# Minibinder variants against a bacterial SCP2 domain-containing protein

The target was a bacterial SCP2 domain-containing protein, and the sequence used may represent a single domain of it. The site was a largely helical surface, with hydrophobic side chains bordered by charged ones.

Target sequence: MTYEEFFSKVKETFMDADVSNITEHLAYQFNITGEAEGIFYVEVKEGKLYVEPYDYHDRDAMFTCSAENLIKIAQGKLDPILAVTLKKLKVDGNIDKALKLKSLIGGKKK

Starting minibinder, 85 residues: SRAQAEADARMQRVIRASQETIREYLRDNADDIPEEDLRTIEEVIREWIEWLQSVGRRTGRFTPEILELLRMARELQRMAARIRQ

Here is the predicted structure of the unmutated complex.
């Protein structure tokens, strides 16, 4: 799987999220290791979701993991808190805001 | 200090969220947990217990929240032990 294929899948998955009720600014940097190595950011700003294949300098938190684990996390198949505990996801930055990633993923459905 | 108290409270929230998630994982995957994951879970639970006890000793207070987190950590240890059998 190439980075471009990986990023397209991840963006499609995240853009299903309902962020209309999130009033705070959230900015997350993702660093993908191994196969499909690369970066992207996820931002919630003014009730809108942005997923772009660029660095985000002033991020709240930075996540590092494999492409496979990130896809599982984005699909709701691997709980991000479990992933951190199992050392499959590394987190740097604001822990309180990083915990809100779980709410972003879990808020997809009606 | 206030900064230390806030850092301690933040870590307690992280431990609580992690305990809730680990409990679900152990319950839902009891027959299928990779050995590496189980070892990591067991180690992390020991780290939680040590840290929670250290907060109580350092502050001179075992708050109701610390006691509940310790109780849950020991319950998770028992769940992991049952899975290992």
């Amino acid at each position: 799987m190439t980075y471009e294929e990986f990023f397209s899948k991840v963006k499609e998955t995240f853009m299903d999220a309902d962020v209309s009720n999130i009033t705070e600014h959230l900015a997350y940097q993702f660093n993908i290791t191994g196969e499909a190595e690369g970066i992207f950011y996820v931002e919630v700003k003014e009730g809108k979701l942005y997923v772009e294949p660029y660095d985000y300098h002033d991020r709240d938190a930075m996540f590092t993991c494999s492409a496979e684990n990130l896809i599982k996390i984005a699909q709701g198949k691997l709980d991000p808190i479990l992933a951190v505990t199992l050392k499959k996801l590394k987190v740097d930055g604001n822990i309180d805001k990083a915990l809100k990633l779980k709410s972003l993923i879990g808020g997809k459905k009606k | 200090s206030r900064a230390q108290a806030e850092a301690d409270a933040r870590m307690q929230r992280v431990i609580r969220a992690s305990q809730e998630t680990i409990r679900e994982y152990l319950r839902d995957n009891a027959d299928d947990i990779p050995e590496e994951d189980l070892r990591t879970i067991e180690e992390v639970i020991r780290e939680w217990i040590e840290w929670l006890q250290s907060v109580g000793r350092r502050t001179g207070r075992f708050t109701p929240e610390i006691l509940e987190l310790l109780r849950m950590a020991r319950e998770l240890q028992r769940m992991a032990a049952r899975i290992r059998q």

At the start, binder helix 1 lay against target D79, I81, L82, T85, D96 and K102, while helix 2 met target T85, L86, K87 and K88. All structures and binding outcomes described here were computed, not measured.

## Trial 1: R13H+I41Y

Predicted affinity fell sharply relative to the starting design. Binder R13 on helix 1 had formed a salt bridge with target D96, and binder I41 on helix 2 had packed against target L86. The variant could not be placed reliably, so the lost charge and the added bulk were both possible causes.

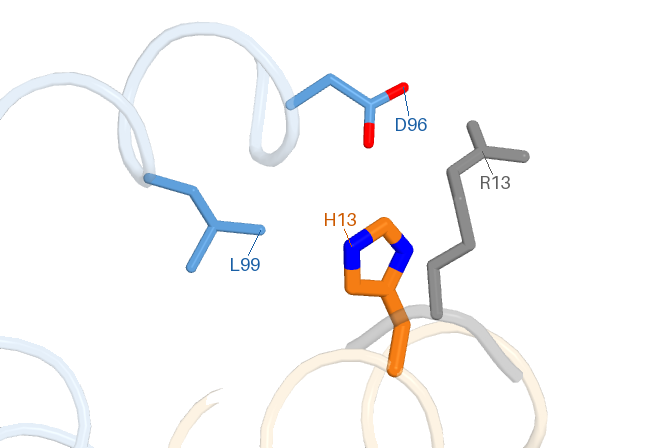
R13H with target D96 and L99, showing the old side chain in gray, the new one in orange and target residues in blue. The close-ups each come from a single predicted structure, whose polar contacts are dashed; the text follows the consensus of the predictions, so the two can differ.

## Trial 2: I22T

This mutation was predicted to improve binding greatly, and the variant became the incumbent, or best design so far. On helix 1, isoleucine had packed against target T85, which the smaller threonine only grazed. Binder A17 gained contact with target I81, and binder E43 formed a salt bridge with target K87, suggesting that less bulk let the helices settle more favorably.

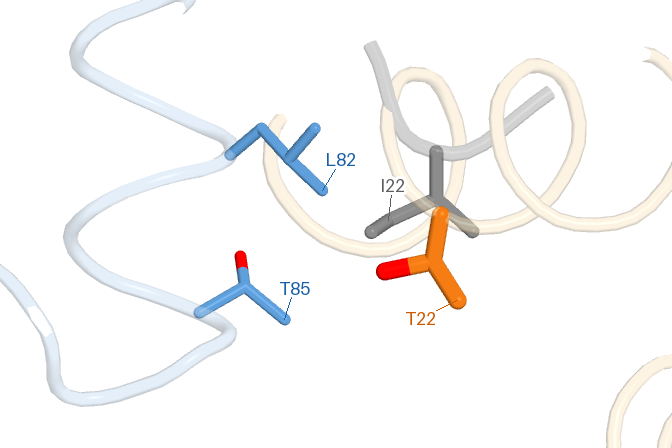
I22T with target L82 and T85.

## Trial 3: D37F+E43R

Predicted affinity fell far below the incumbent's. On helix 2, D37 had touched target L86 and paired with target K88, while E43 had paired with target K87. No dependable pose emerged, but removing two acids and adding a positive charge beside these lysines was plausibly unfavorable.

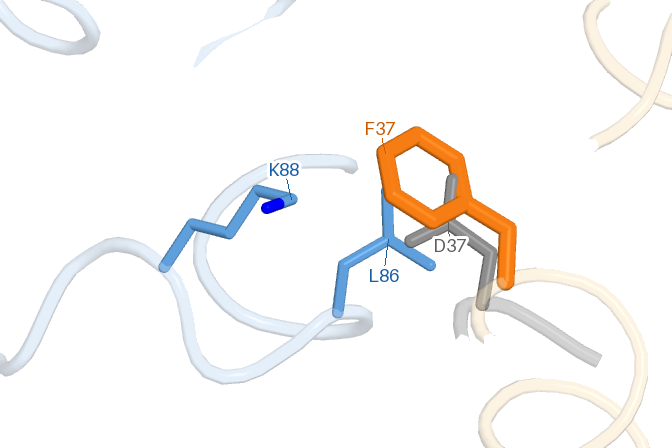
D37F with target L86 and K88.

## Trial 4: T21K+E47R

Predicted affinity was essentially unchanged, and the incumbent stayed. Binder K21 kept threonine's contacts with target I81 and L82 and added a salt bridge to target D79. However, E47R turned a salt bridge with target K87 into a close approach of like charges, and binder R13 lost its pairing with target D96. Gains and losses may have cancelled.

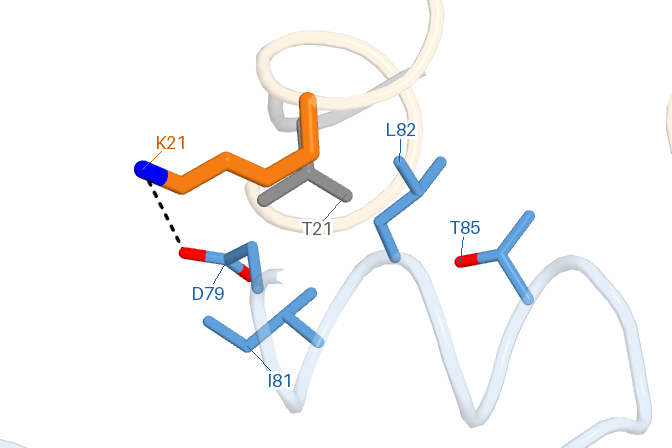
T21K with target D79, I81, L82 and T85.

## Trial 5: S18M+D37Y

The pair made little difference to predicted binding and was not kept. Binder M18 exchanged serine's hydrogen bond to target T85 for packing against target I81 and T85. Binder Y37 lay against target L86 and K88 without the former salt bridge, so that bridge appeared dispensable here. Any extra packing may have been offset as binder T21 left target L82 and binder Y25 left target L86.

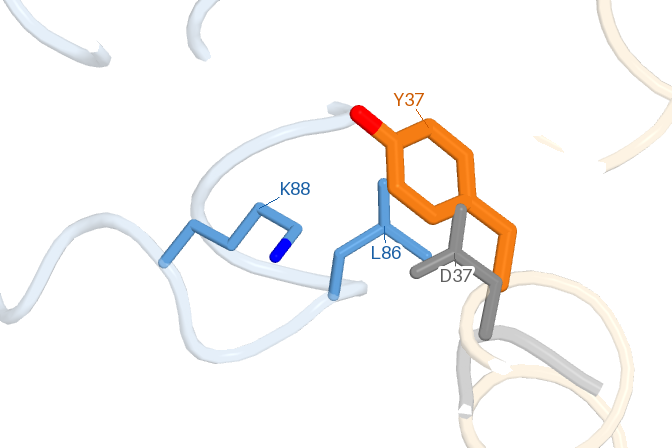
D37Y with target L86 and K88.

## Trial 6: G56L+R78E

Predicted affinity held level, leaving the incumbent in place. Neither position 56 on binder helix 2 nor position 78 on helix 3 made lasting contact with the target before or after, consistent with the neutral result.

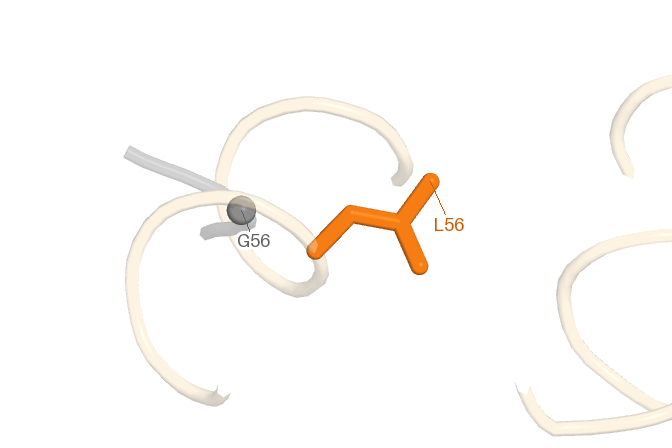
G56L, with no target residue near enough to draw.

## Trial 7: V14Y+T21F

These mutations were predicted to impair binding. Binder V14 had brushed target I95, whereas tyrosine rested against target V84. Binder F21 kept the contacts with target I81 and L82 and extended to D79 and K102. The broader contact did not explain the decline, although two aromatic rings may have been too bulky for this face of helix 1.

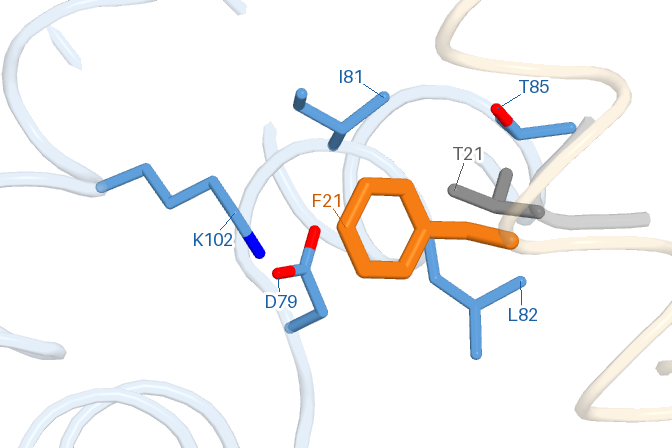
T21F with target D79, I81, L82, T85 and K102.

## Trial 8: D37V+W48T

A large fall in predicted affinity followed. Binder V37 still touched target L86 but could not pair with target K88, and W48T removed a light contact with target T85. Binder Y25 also lost target L86, and binder T40 lost target K87. The interface seemed to loosen around helix 2, though neither mutation could be singled out.

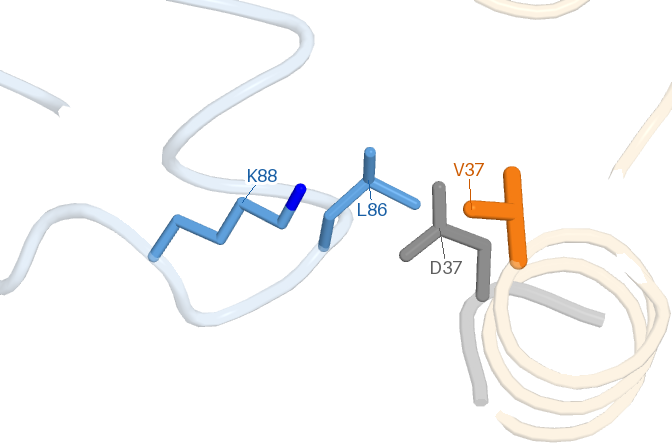
D37V with target L86 and K88.

## Trial 9: R10Q+V44A

Predicted affinity rose, and both mutations joined I22T in the incumbent. Binder R10 had packed against target I95, while glutamine only skimmed I95 and neighboring D96. V44A reduced packing on target T85 to a light touch, and binder S18 lost its hydrogen bond to that threonine. These diminished contacts did not account for the gain.

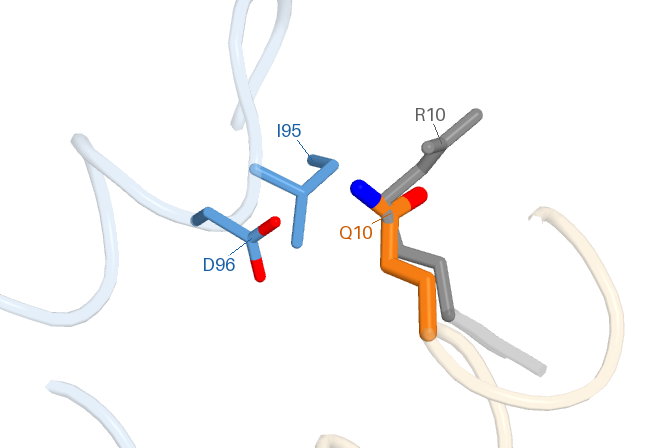
R10Q with target I95 and D96.

## Trial 10: S18Y+Y25M

Binding was predicted to stay about the same, so neither mutation was retained. Binder Y18 packed against target I81 and V84, where serine had only grazed I81 and T85. Binder M25 kept target L82 but gave up L86. Binder Q10 and V14 also settled against target D96 and I95, respectively, without net benefit.

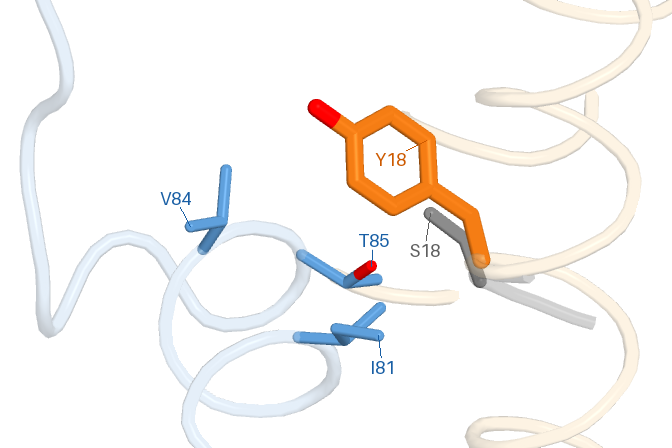
S18Y with target I81, V84 and T85.

## Trial 11: Y25M+I41D

The combination was predicted to impair binding severely. Binder Y25 had covered target L82 and L86, with binder I41 also against L86, and the variant had no trustworthy pose. Because Y25M had been tolerated alongside S18Y, the likelier cause was I41D, which put a charge where a hydrophobic side chain had met leucine.

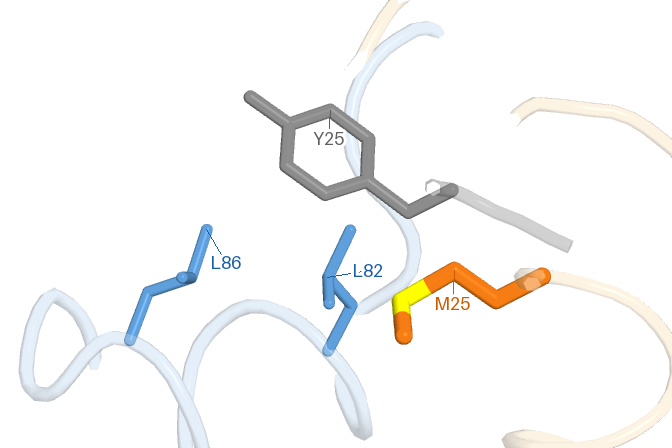
Y25M laid onto the earlier design's pose, with target L82 and L86.

## Trial 12: V14G+S18Q

Predicted affinity rose, and both mutations were carried forward. Binder Q18 reached further than serine, packing against target I81 and hydrogen bonding to target T85, while binder G14 lay lightly against target I95 and L99. Binder Q10 now packed against target D96 and hydrogen bonded to the backbone of I95 and D96. Removing valine may have let helix 1 approach more closely, but the mutations were not tested separately.

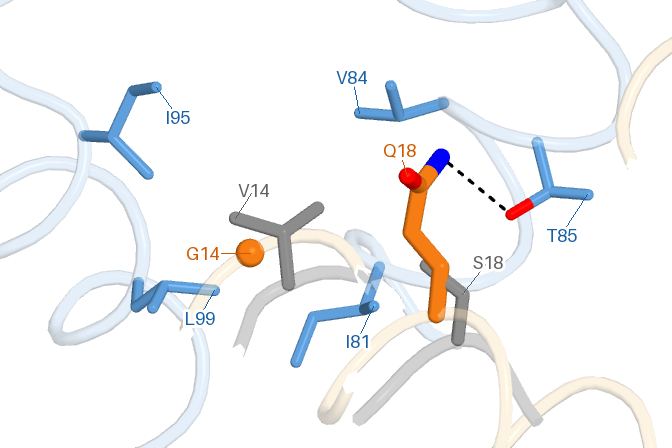
V14G+S18Q with target I81, V84, T85, I95 and L99.

## Trial 13: Q10Y+Q18I

Replacing both glutamines made predicted affinity fall steeply. Binder Y10 rested on target N94 and D96 without the backbone hydrogen bonds, and binder I18 touched target I81 and L99 with no bond to T85. Binder T22 picked up a hydrogen bond to target T85 and binder R13 packed against target D96, but binder A17 left target I81. The new contacts apparently could not replace those lost.

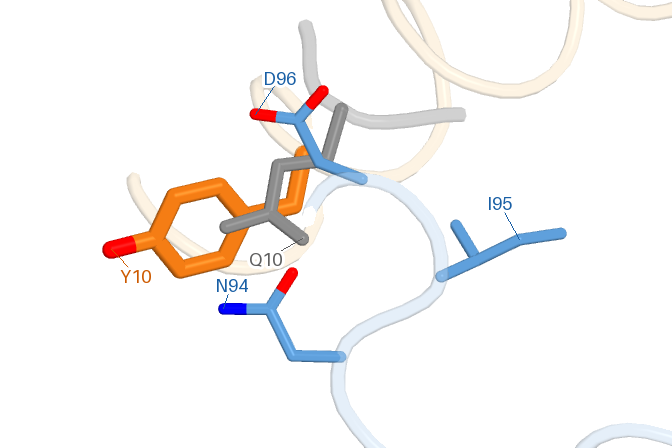
Q10Y with target N94, I95 and D96.

## Trial 14: Q10R+T21K

This pair was predicted to impair binding greatly. Arginine at binder position 10 touched target D96 but lost the backbone hydrogen bonds. Binder K21 again paired with target D79, this time also lying near the positive charge of target K102. Either the missing bonds or that repulsion could have contributed.

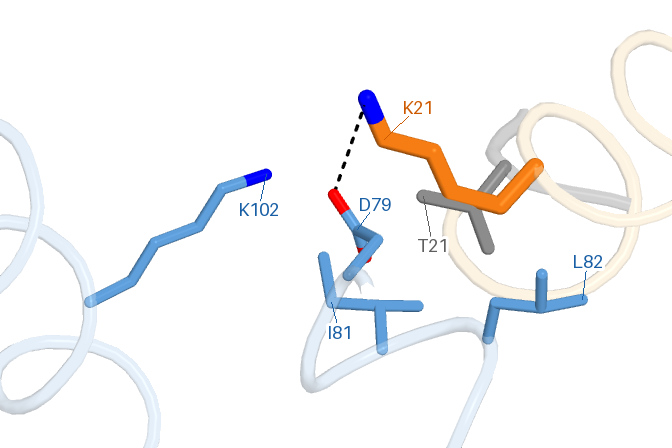
T21K with target D79, I81, L82 and K102.

## Trial 15: A17L+E47Q

Predicted affinity fell. Binder L17 reached target L99 as well as I81, and E47Q removed the salt bridge to target K87. Binder Q10 lost its backbone hydrogen bonds, and binder M11 lost contact with target I95. Since losing the same salt bridge had been tolerated in trial 4, displacement of helix 1 by the larger leucine was a plausible explanation.

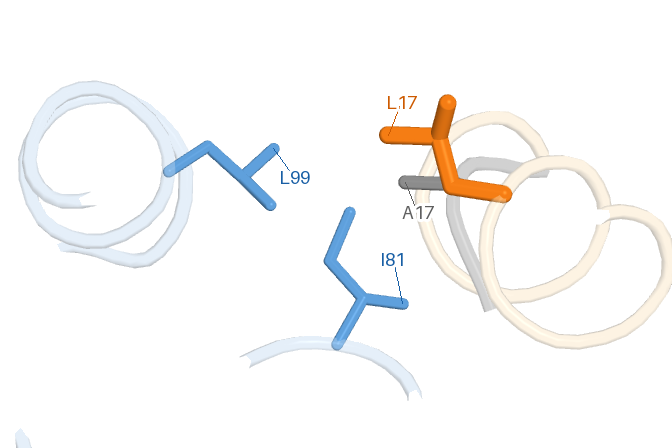
A17L with target I81 and L99.

## Trial 16: Q10H

On its own, Q10H was predicted to impair binding. Histidine packed against target N94 and D96 and hydrogen bonded to D96, but did not reproduce glutamine's bonds to the backbone of target I95 and D96. Binder M11 also lost target I95. This single mutation showed a preference for glutamine here, probably because its flexible amide suited the backbone geometry.

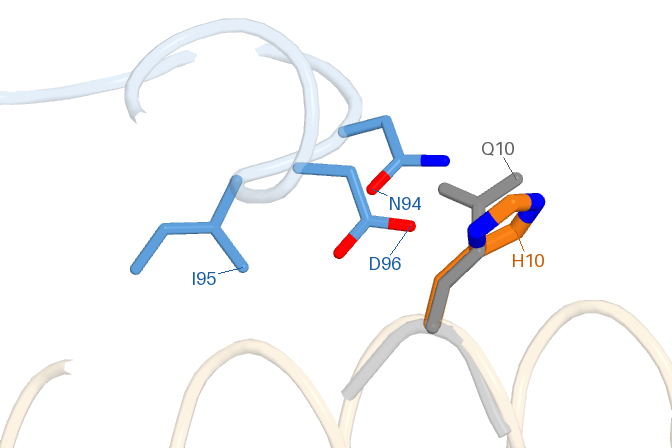
Q10H with target N94, I95 and D96.

## Final design: R10Q+V14G+S18Q+I22T+V44A

The incumbent from trial 12 was best overall, with a confidently modelled interface and predicted affinity far above that of the start.

Final sequence: SRAQAEADAQMQRGIRAQQETTREYLRDNADDIPEEDLRTIEEAIREWIEWLQSVGRRTGRFTPEILELLRMARELQRMAARIRQ

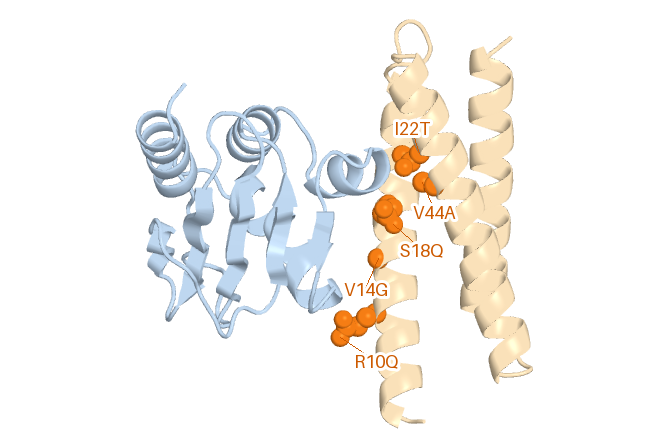
The final complex, with the target in pale blue, the binder in pale orange and side chains that differ from the start as orange spheres.

## What the predictions favored

On binder helix 1, the predictions favored glutamine at position 10, bonded to the backbone of target I95 and D96, with binder M11 against I95 and binder R13 paired with D96. Glutamine at binder position 18, introduced together with glycine at 14, combined packing on target I81 with a hydrogen bond to T85. Small side chains suited binder positions 14, 17, 21 and 22, with the clearest evidence for threonine over isoleucine at 22.

Binder Y25 and I41 supplied hydrophobic cover for target L82 and L86. Elsewhere on helix 2, the best design placed D37 and T40 against target L86, W48 against target T85 and E47 opposite target K87, with a small alanine at binder position 44. Individual salt bridges could sometimes be traded away at no predicted cost.

The predictions argued against replacing binder Q10. Less directly, because the evidence came from paired mutations, they disfavored extra bulk at binder positions 14, 17 and 21, aspartate or tyrosine at 41, and changing D37 together with E43 or W48. Additional contact alone was an unreliable guide to predicted affinity.